The starting design was a 77-residue minibinder, modelled with two helices lying across the strands and neighbouring loops of stringent starvation protein B from Sphingomonas. The structures here are computed, and every effect on binding is a prediction rather than a measurement.

Target sequence: MTDGLPDSLIPYDEIVQEALRAVVGRVLGSVQEAGALPGEHHFYITFKTQGPGVDIPKRLIERFPDEMTIVIQNRYWDLIVDDERFSVGLSFNQVPSKLVIPYSAITGFHDPAVNFELRFQALEGPDDGPEAHDAAENDGPIATPVEDGSNVVSVDFKRKK

Starting binder sequence: SLVRRAEKSLKYLRRLHPEANGKKAIEKLEQVLDLVEDIVEDLEEDLRRTGSEETREMLEETREFRERIRRRIRRLQ

The predicted pose of the binder on its target:
Amino acid sequence: MTDGLPDSLIPYDEIVQEALRAVVGRVLGSVQEAGALPGEHHFYITFKTQGPGVDIPKRLIERFPDEMTIVIQNRYWDLIVDDERFSVGLSFNQVPSKLVIPYSAITGFHDPAVNFELRFQALEGPDDGPEAHDAAENDGPIATPVEDGSNVVSVDFKRKK
Amino acid sequence: SLVRRAEKSLKYLRRLHPEANGKKAIEKLEQVLDLVEDIVEDLEEDLRRTGSEETREMLEETREFRERIRRRIRRLQ
């Protein structure tokens, strides 16, 4: 006799995480369709530079080998959004660059205009090494809206104790 | 407006605190510095176009924050 609940064969935590990451895709997709950012919205997006499926210039990986934050605001071009990733043109030190970022590599999304925020743990690529990113610490996001009228949503992947 | 967006962006960027040891702290502060430089450039362009006192005041505040980040990087090096 077990302690009451079987292990789930349905990966609910992963499904919830994917759904909440799709919020970023939905927002960016609306910007692509409109051809402009609405109102005063602008987005700070943080991602793992060496996450699986990330394709950015090597010089950016050398400068930011772990995480990088980009802004989508005034000077971007070629925003292309699909169900798994987005790509965008941005300049860094006056050098135009194309970035391809899967939503799975995103660790943060913030819209300062309305103080809306999502935070995630990125999935690290496969390696033969340690299990530092095991599923227990990434049991899925917990979205908690801030009550003061701002649209801050903090996603807590795990706080089980 | 540009000034209001810059104000809210600066509020967010002040929260991007390094959590790691000295090397990771410098890396994160360099990233914040790059983002602040973008805001400075936008405000400088707006000031040239408009002469707005509101823009001038925000630019001064943003430059002060930039200098604080630069000083902190120097202390950690």

On the binder's first helix, Ser9, Tyr12 and Leu13 gathered around the target's Tyr44, while Arg4 and Arg15 formed salt bridges with target Glu40 and Glu117. On the second helix, Glu27 rested against target Phe64 and Pro65, Gln31 hydrogen-bonded to the strand carrying target Thr69, and Leu35 covered target Tyr44, Thr69 and Val71. Each trial mutated the binder and was compared with the working design, the best one up to that point.

The first trial changed Arg4 to Ile and Glu27 to Ser, for a predicted loss. Isoleucine could not replace the salt bridge to target Glu40, although the binder's Arg5 took it up. The short serine only grazed target Arg63 and Phe64, and the binder's Lys24 lost its salt bridge to target Asp66.

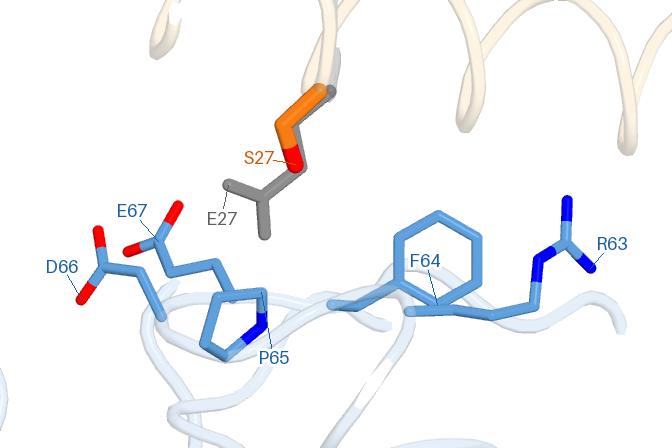
Glu27 to Ser near target Phe64 and Pro65, with the old side chain in gray, the new one in orange and target residues in blue. Throughout, dashed lines are the polar contacts of just the one model drawn; the text follows the consensus of the predictions, so the two can differ.

Arg5 to His, Tyr12 to His and Glu27 to Lys together came out far behind in the prediction. No reliable binding arrangement emerged, so there were no new contacts to read. Tyr12 had lain against target Tyr44 and His110, and a smaller, more polar ring may suit that surface poorly, but the other two mutations also altered contacting residues.

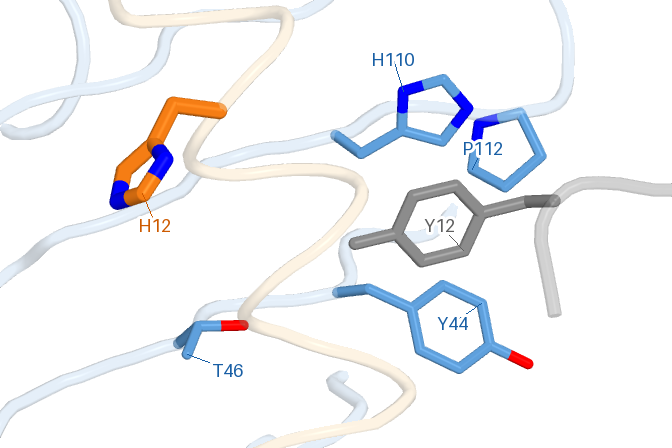
Tyr12 to His, laid onto the earlier design's pose, near target Tyr44 and His110.

Changing Ser1 to Asn, Lys8 to Asn and Glu27 to Ala was computed to be unfavorable. Position 1 kept its hydrogen bond to target Glu40, which used the binder's backbone. Asn8 still touched target Pro112 but lost lysine's packing and backbone hydrogen bond at Ala113. Ala27 scarcely reached target Phe64, and the bridge from Lys24 to target Asp66 disappeared.

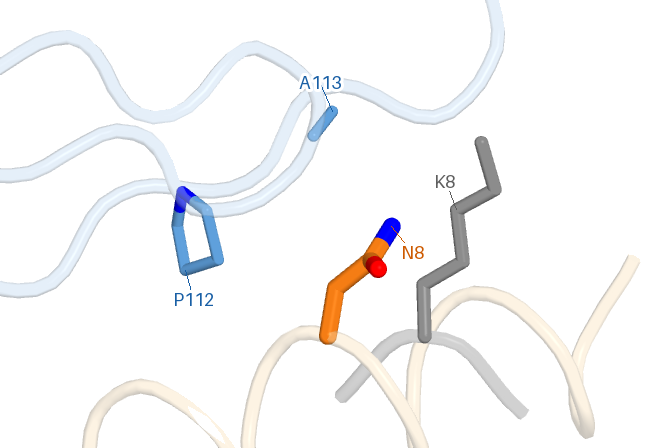
Lys8 to Asn beside target Pro112 and Ala113.

The next trial, Leu2 to Gln, Tyr12 to Pro and Glu27 to Leu, gave a large predicted loss. The binder could not be placed with confidence. Proline is a plausible culprit, since it removed the ring facing target Tyr44 and His110 and, lacking a backbone NH, tends to disrupt the middle of a helix.

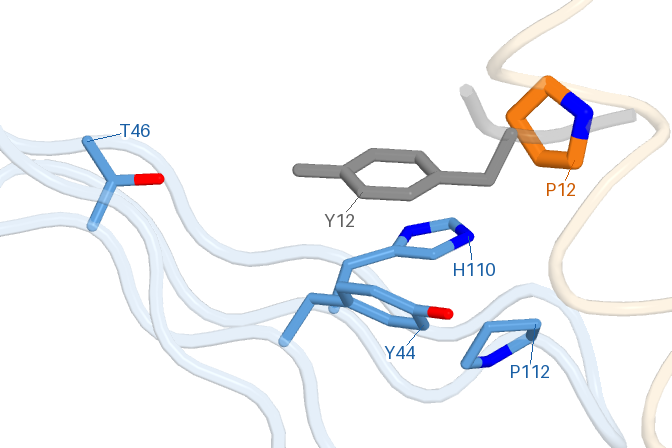
Tyr12 to Pro, laid onto the earlier design's pose, near target Tyr44 and His110.

Arg5 to Lys with Gln31 to Ser was predicted to be neutral. Lysine touched target Glu40 and His42 as arginine had. Serine kept the contact with target Phe64 and the hydrogen bond to the backbone of Thr69, but gave up glutamine's other interactions, suggesting that some were dispensable. The starting design remained the working design.

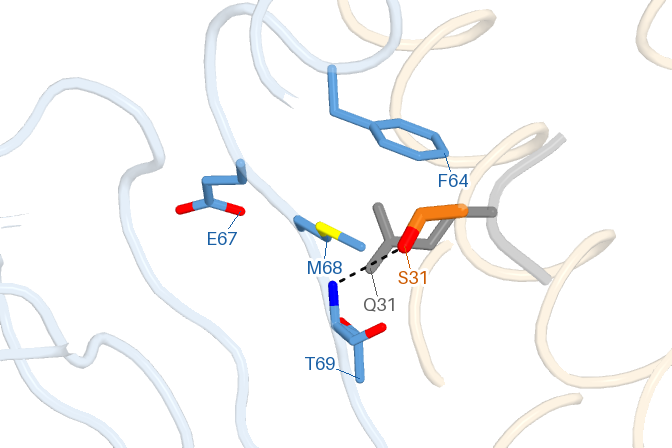
Gln31 to Ser beside target Phe64, Met68 and Thr69.

Ser9 to Gln and Asp42 to Glu were expected to hurt badly, and no dependable complex was found. Ser9 had hydrogen-bonded to target His42 and Tyr44, and the binder's Asp42 to target Asn74. Both replacements were longer and may have overshot those partners.

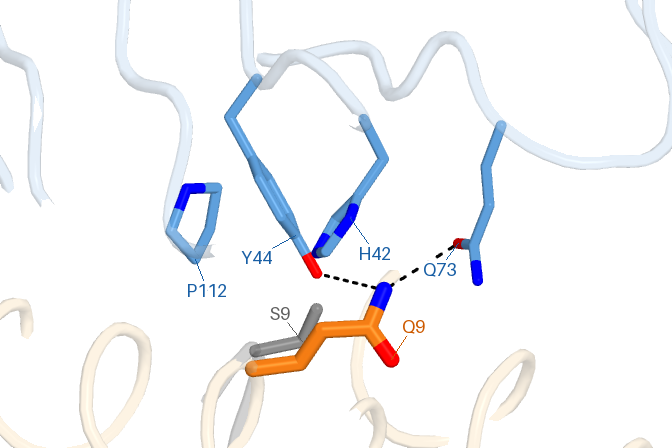
Ser9 to Gln near target His42 and Tyr44.

Ser9 to Asp with Gln31 to Asn produced a large predicted gain. Aspartate kept the hydrogen bonds to target His42 and Tyr44 and added packing against His42. Asparagine retained contact with target Phe64, Met68 and Thr69 and bonded to the backbone of Thr69, while shedding glutamine's other hydrogen bonds. Short polar side chains may fit these close approaches well, though the credit could not be divided. Both mutations entered the working design.

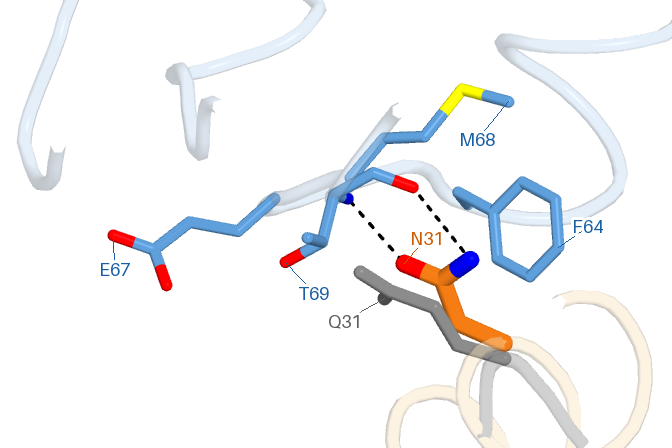
Gln31 to Asn beside target Phe64, Met68 and Thr69.

Tyr12 to Trp and Glu30 to Leu came out behind in the prediction. Tryptophan lay against target Tyr44 and His110 just as tyrosine had, and position 30 only brushed the target before and after. The contacts did not explain the loss.

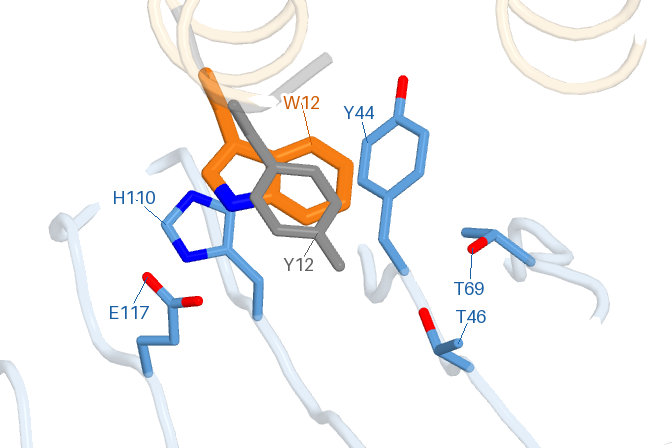
Tyr12 to Trp against target Tyr44 and His110.

Lys24 to Tyr with Lys28 to Arg was computed to be favorable. In the working design, Lys24, in the loop between the helices, no longer had a stable partner. Tyrosine there settled against target Pro65 and Asp66, and aromatic rings often pair well with proline. Position 28 moved its salt bridge from target Glu67 to Asp66. The pair was carried forward.

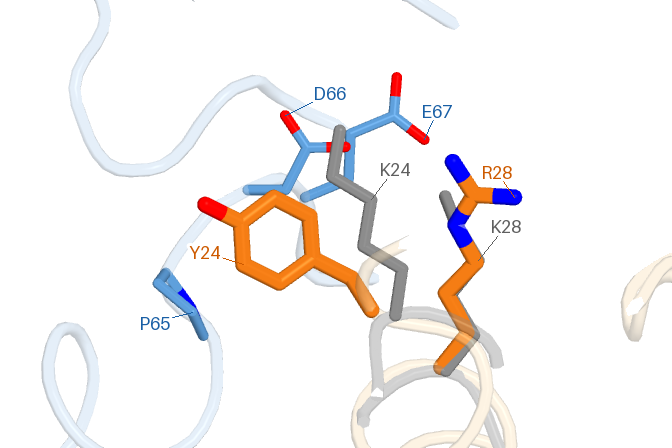
Lys24 to Tyr and Lys28 to Arg beside target Pro65, Asp66 and Glu67.

A large predicted loss followed from Leu35 to Tyr and Asp38 to Glu. Tyrosine kept target Tyr44 and Val71, reached Ile70 and hydrogen-bonded to the backbone of Thr69, but the binder's Asn31 lost touch with target Met68. Glu38 gave up aspartate's faint contact with target Val71.

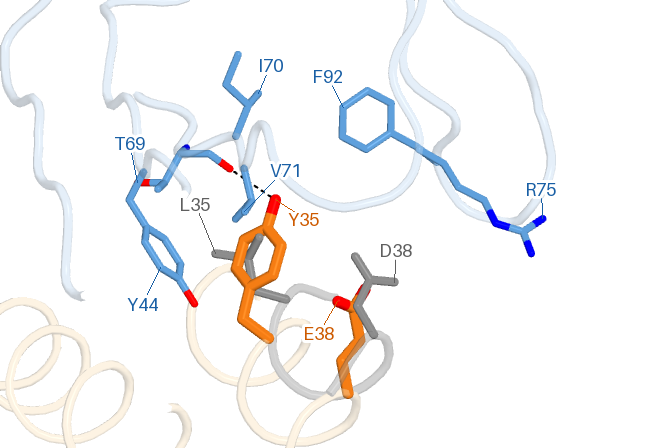
Leu35 to Tyr and Asp38 to Glu near target Tyr44, Thr69, Ile70 and Val71.

Glu27 to Phe and Asp42 to Asn were predicted to be deleterious. Phenylalanine touched target Pro65, as glutamate had, and found no further partner. The binder's Asp42 had by then formed a salt bridge with target Arg75, which neutral asparagine could not keep, a possible source of the loss.

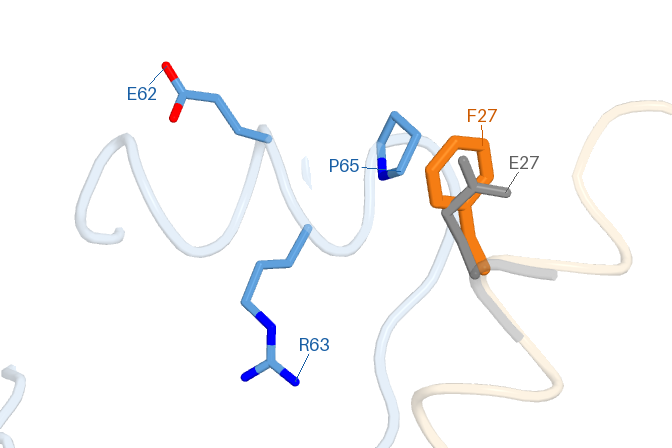
Glu27 to Phe near target Arg63 and Pro65.

Arg5 to Lys with Leu35 to Tyr was expected to hurt. Lysine preserved the contact with target His42. Tyrosine again added target Ile70 and a backbone hydrogen bond to Thr69, and Asn31 again separated from target Met68. Since Lys5 had appeared in a neutral trial, Tyr35 was the likelier cause, its bulk perhaps disturbing how the second helix sat.

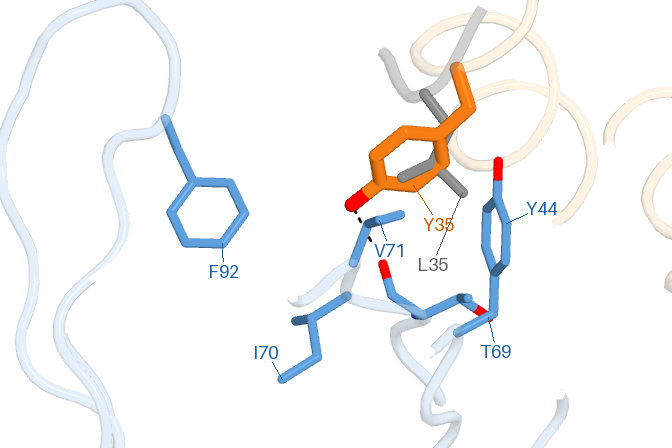
Leu35 to Tyr among target Tyr44, Thr69, Ile70 and Val71.

Glu30 to Pro and Asp38 to Phe were computed to be strongly unfavorable. Phenylalanine made firmer contact with target Val71, and position 30 stayed marginal. However, the binder's Tyr24 and Arg28 let go of the target's Pro65 and Asp66 loop, and Glu27 came close to the like charge of target Asp66. A proline within the second helix may have distorted this region.

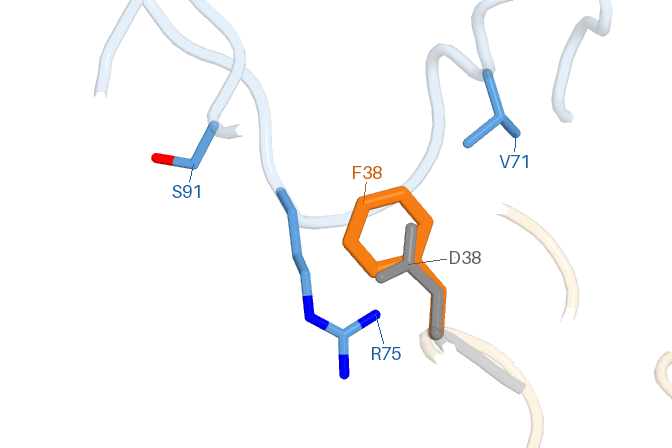
Asp38 to Phe near target Val71 and Arg75.

Arg15 to Gln, Leu35 to Tyr and Asp38 to Tyr came out well behind in the prediction. Glutamine lacked the charge to maintain the salt bridge with target Glu117, and Tyr38 merely skimmed target Ser91 and Asn93. Tyr35 repeated its pattern, making extra contacts of its own while Asn31 lost target Met68.

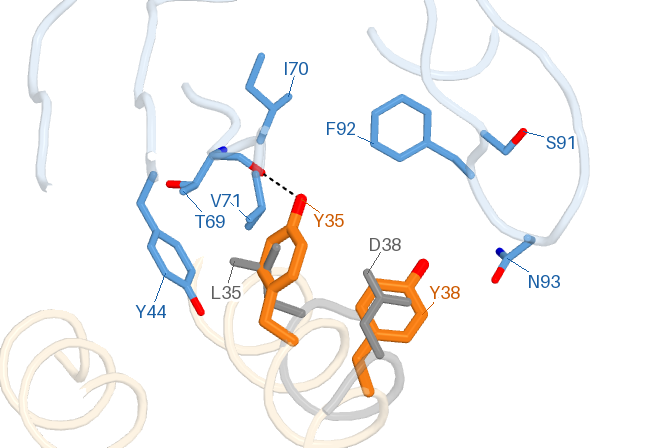
Leu35 to Tyr and Asp38 to Tyr near target Thr69, Val71, Ser91 and Asn93.

Tyr12 to Phe, His17 to Tyr and Glu27 to Pro were predicted to be beneficial. Phenylalanine kept target Tyr44 and His110 without needing a hydroxyl, and position 17 had no lasting target contact in either form. Pro27 touched target Phe64 as well as Pro65, and it sat near the start of its helix, where proline is more easily accommodated. The binder's Glu19 gained a salt bridge with target Arg119, while Leu13 left target Tyr44 and Arg28 left Asp66. All three mutations joined the working design, their separate effects unresolved.

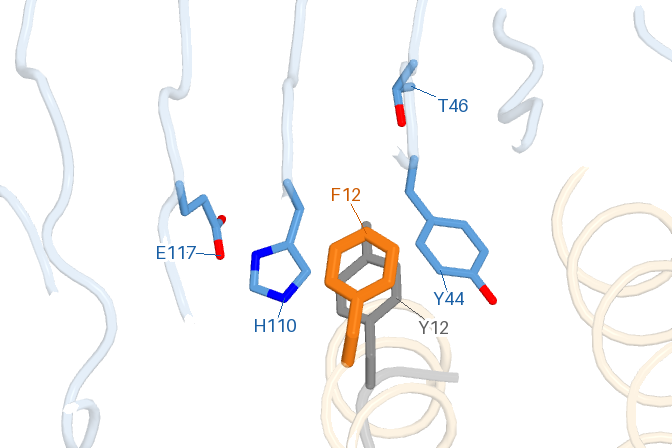
Tyr12 to Phe against target Tyr44 and His110.

Lys8 to Phe with Lys23 to Gln brought a predicted loss. The ring still lay against target Pro112 and Ala113 but could not donate lysine's hydrogen bond to the Ala113 backbone, and the binder's Leu16 lost a contact with target Thr69. Position 23 had no regular partner either way, which pointed toward position 8.

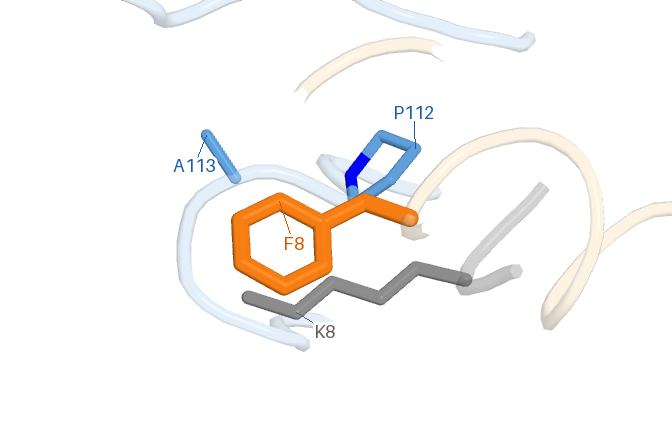
Lys8 to Phe beside target Pro112 and Ala113.

Arg5 to Gly and Phe12 to Val left the prediction about level. Glycine abandoned target Glu40 and His42, but the binder shifted, and valine touched target Pro112 along with Tyr44 and His110. The binder's Asp9 and Leu13 made fresh interactions with target Tyr44, perhaps compensating, while Leu35 left target Val71. The working design was unchanged.

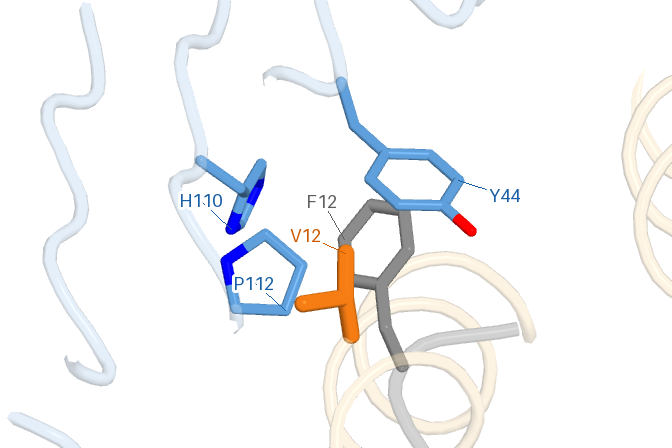
Phe12 to Val near target Tyr44, His110 and Pro112.

Phe12 to Trp, Leu16 to Tyr and Asn31 to Glu were predicted to be severely deleterious. No trustworthy placement was obtained. Two larger rings may have crowded the surface around target Tyr44 and Thr69, and glutamate, unlike asparagine, cannot donate a hydrogen bond to a backbone carbonyl.

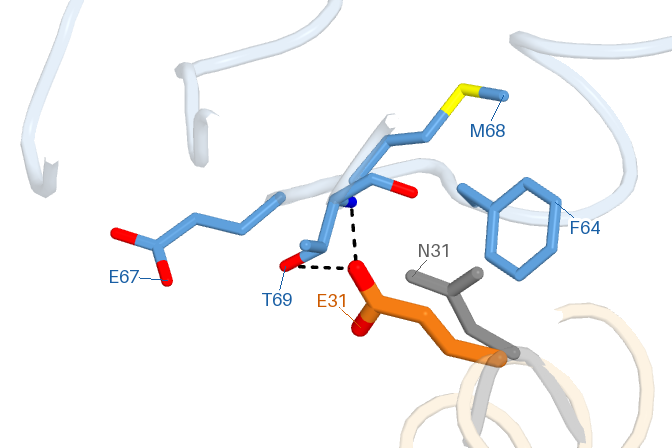
Asn31 to Glu near target Phe64, Glu67, Met68 and Thr69.

The best design overall carried Asp9, Phe12, Tyr17, Tyr24, Pro27, Arg28 and Asn31. It came out far ahead of the start in the prediction, with a confidently modelled interface.

Final binder sequence: SLVRRAEKDLKFLRRLYPEANGKYAIPRLENVLDLVEDIVEDLEEDLRRTGSEETREMLEETREFRERIRRRIRRLQ

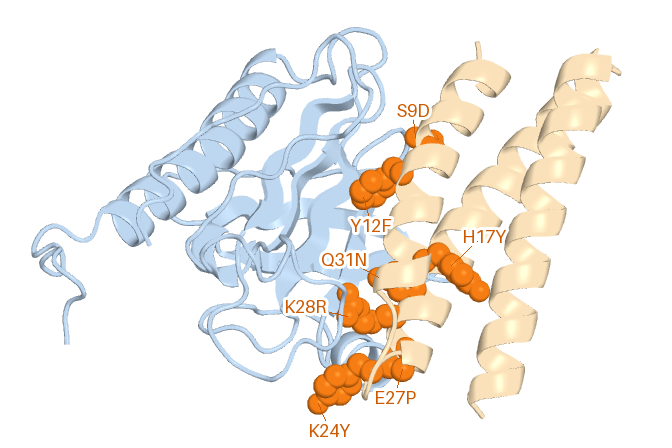
The whole final complex, with the target in pale blue, the binder in pale orange and the side chains that differ from the start as orange spheres.

For this target, the predictions favor moderately sized hydrophobic side chains around its Tyr44, namely Phe at binder position 12 and Leu at 35, flanked by short polar residues: Asp9 bonding to target His42 and Asn31 to the backbone of target Thr69. They favor Tyr24 and Pro27 against the target's Phe64 to Asp66 loop, and Lys8 reaching the backbone of target Ala113. Complementary charges completed the modelled interface, with binder Arg5, Lys11, Arg15 and Arg28 meeting target Glu40, Asp148, Glu117 and Glu67, and binder Glu19 and Asp34 meeting target Arg119 and Arg63. Arg5 appeared replaceable, and Val could serve at 12 in a shifted pose.

The predictions argue against Tyr at 35 despite its extra contacts, Trp at 12, proline at 12 or 30, large rings at 38, longer polar side chains in place of Asp9 or Asn31, and giving up Lys8. Because every trial combined mutations, these preferences are inferences, firmest where the same pattern recurred.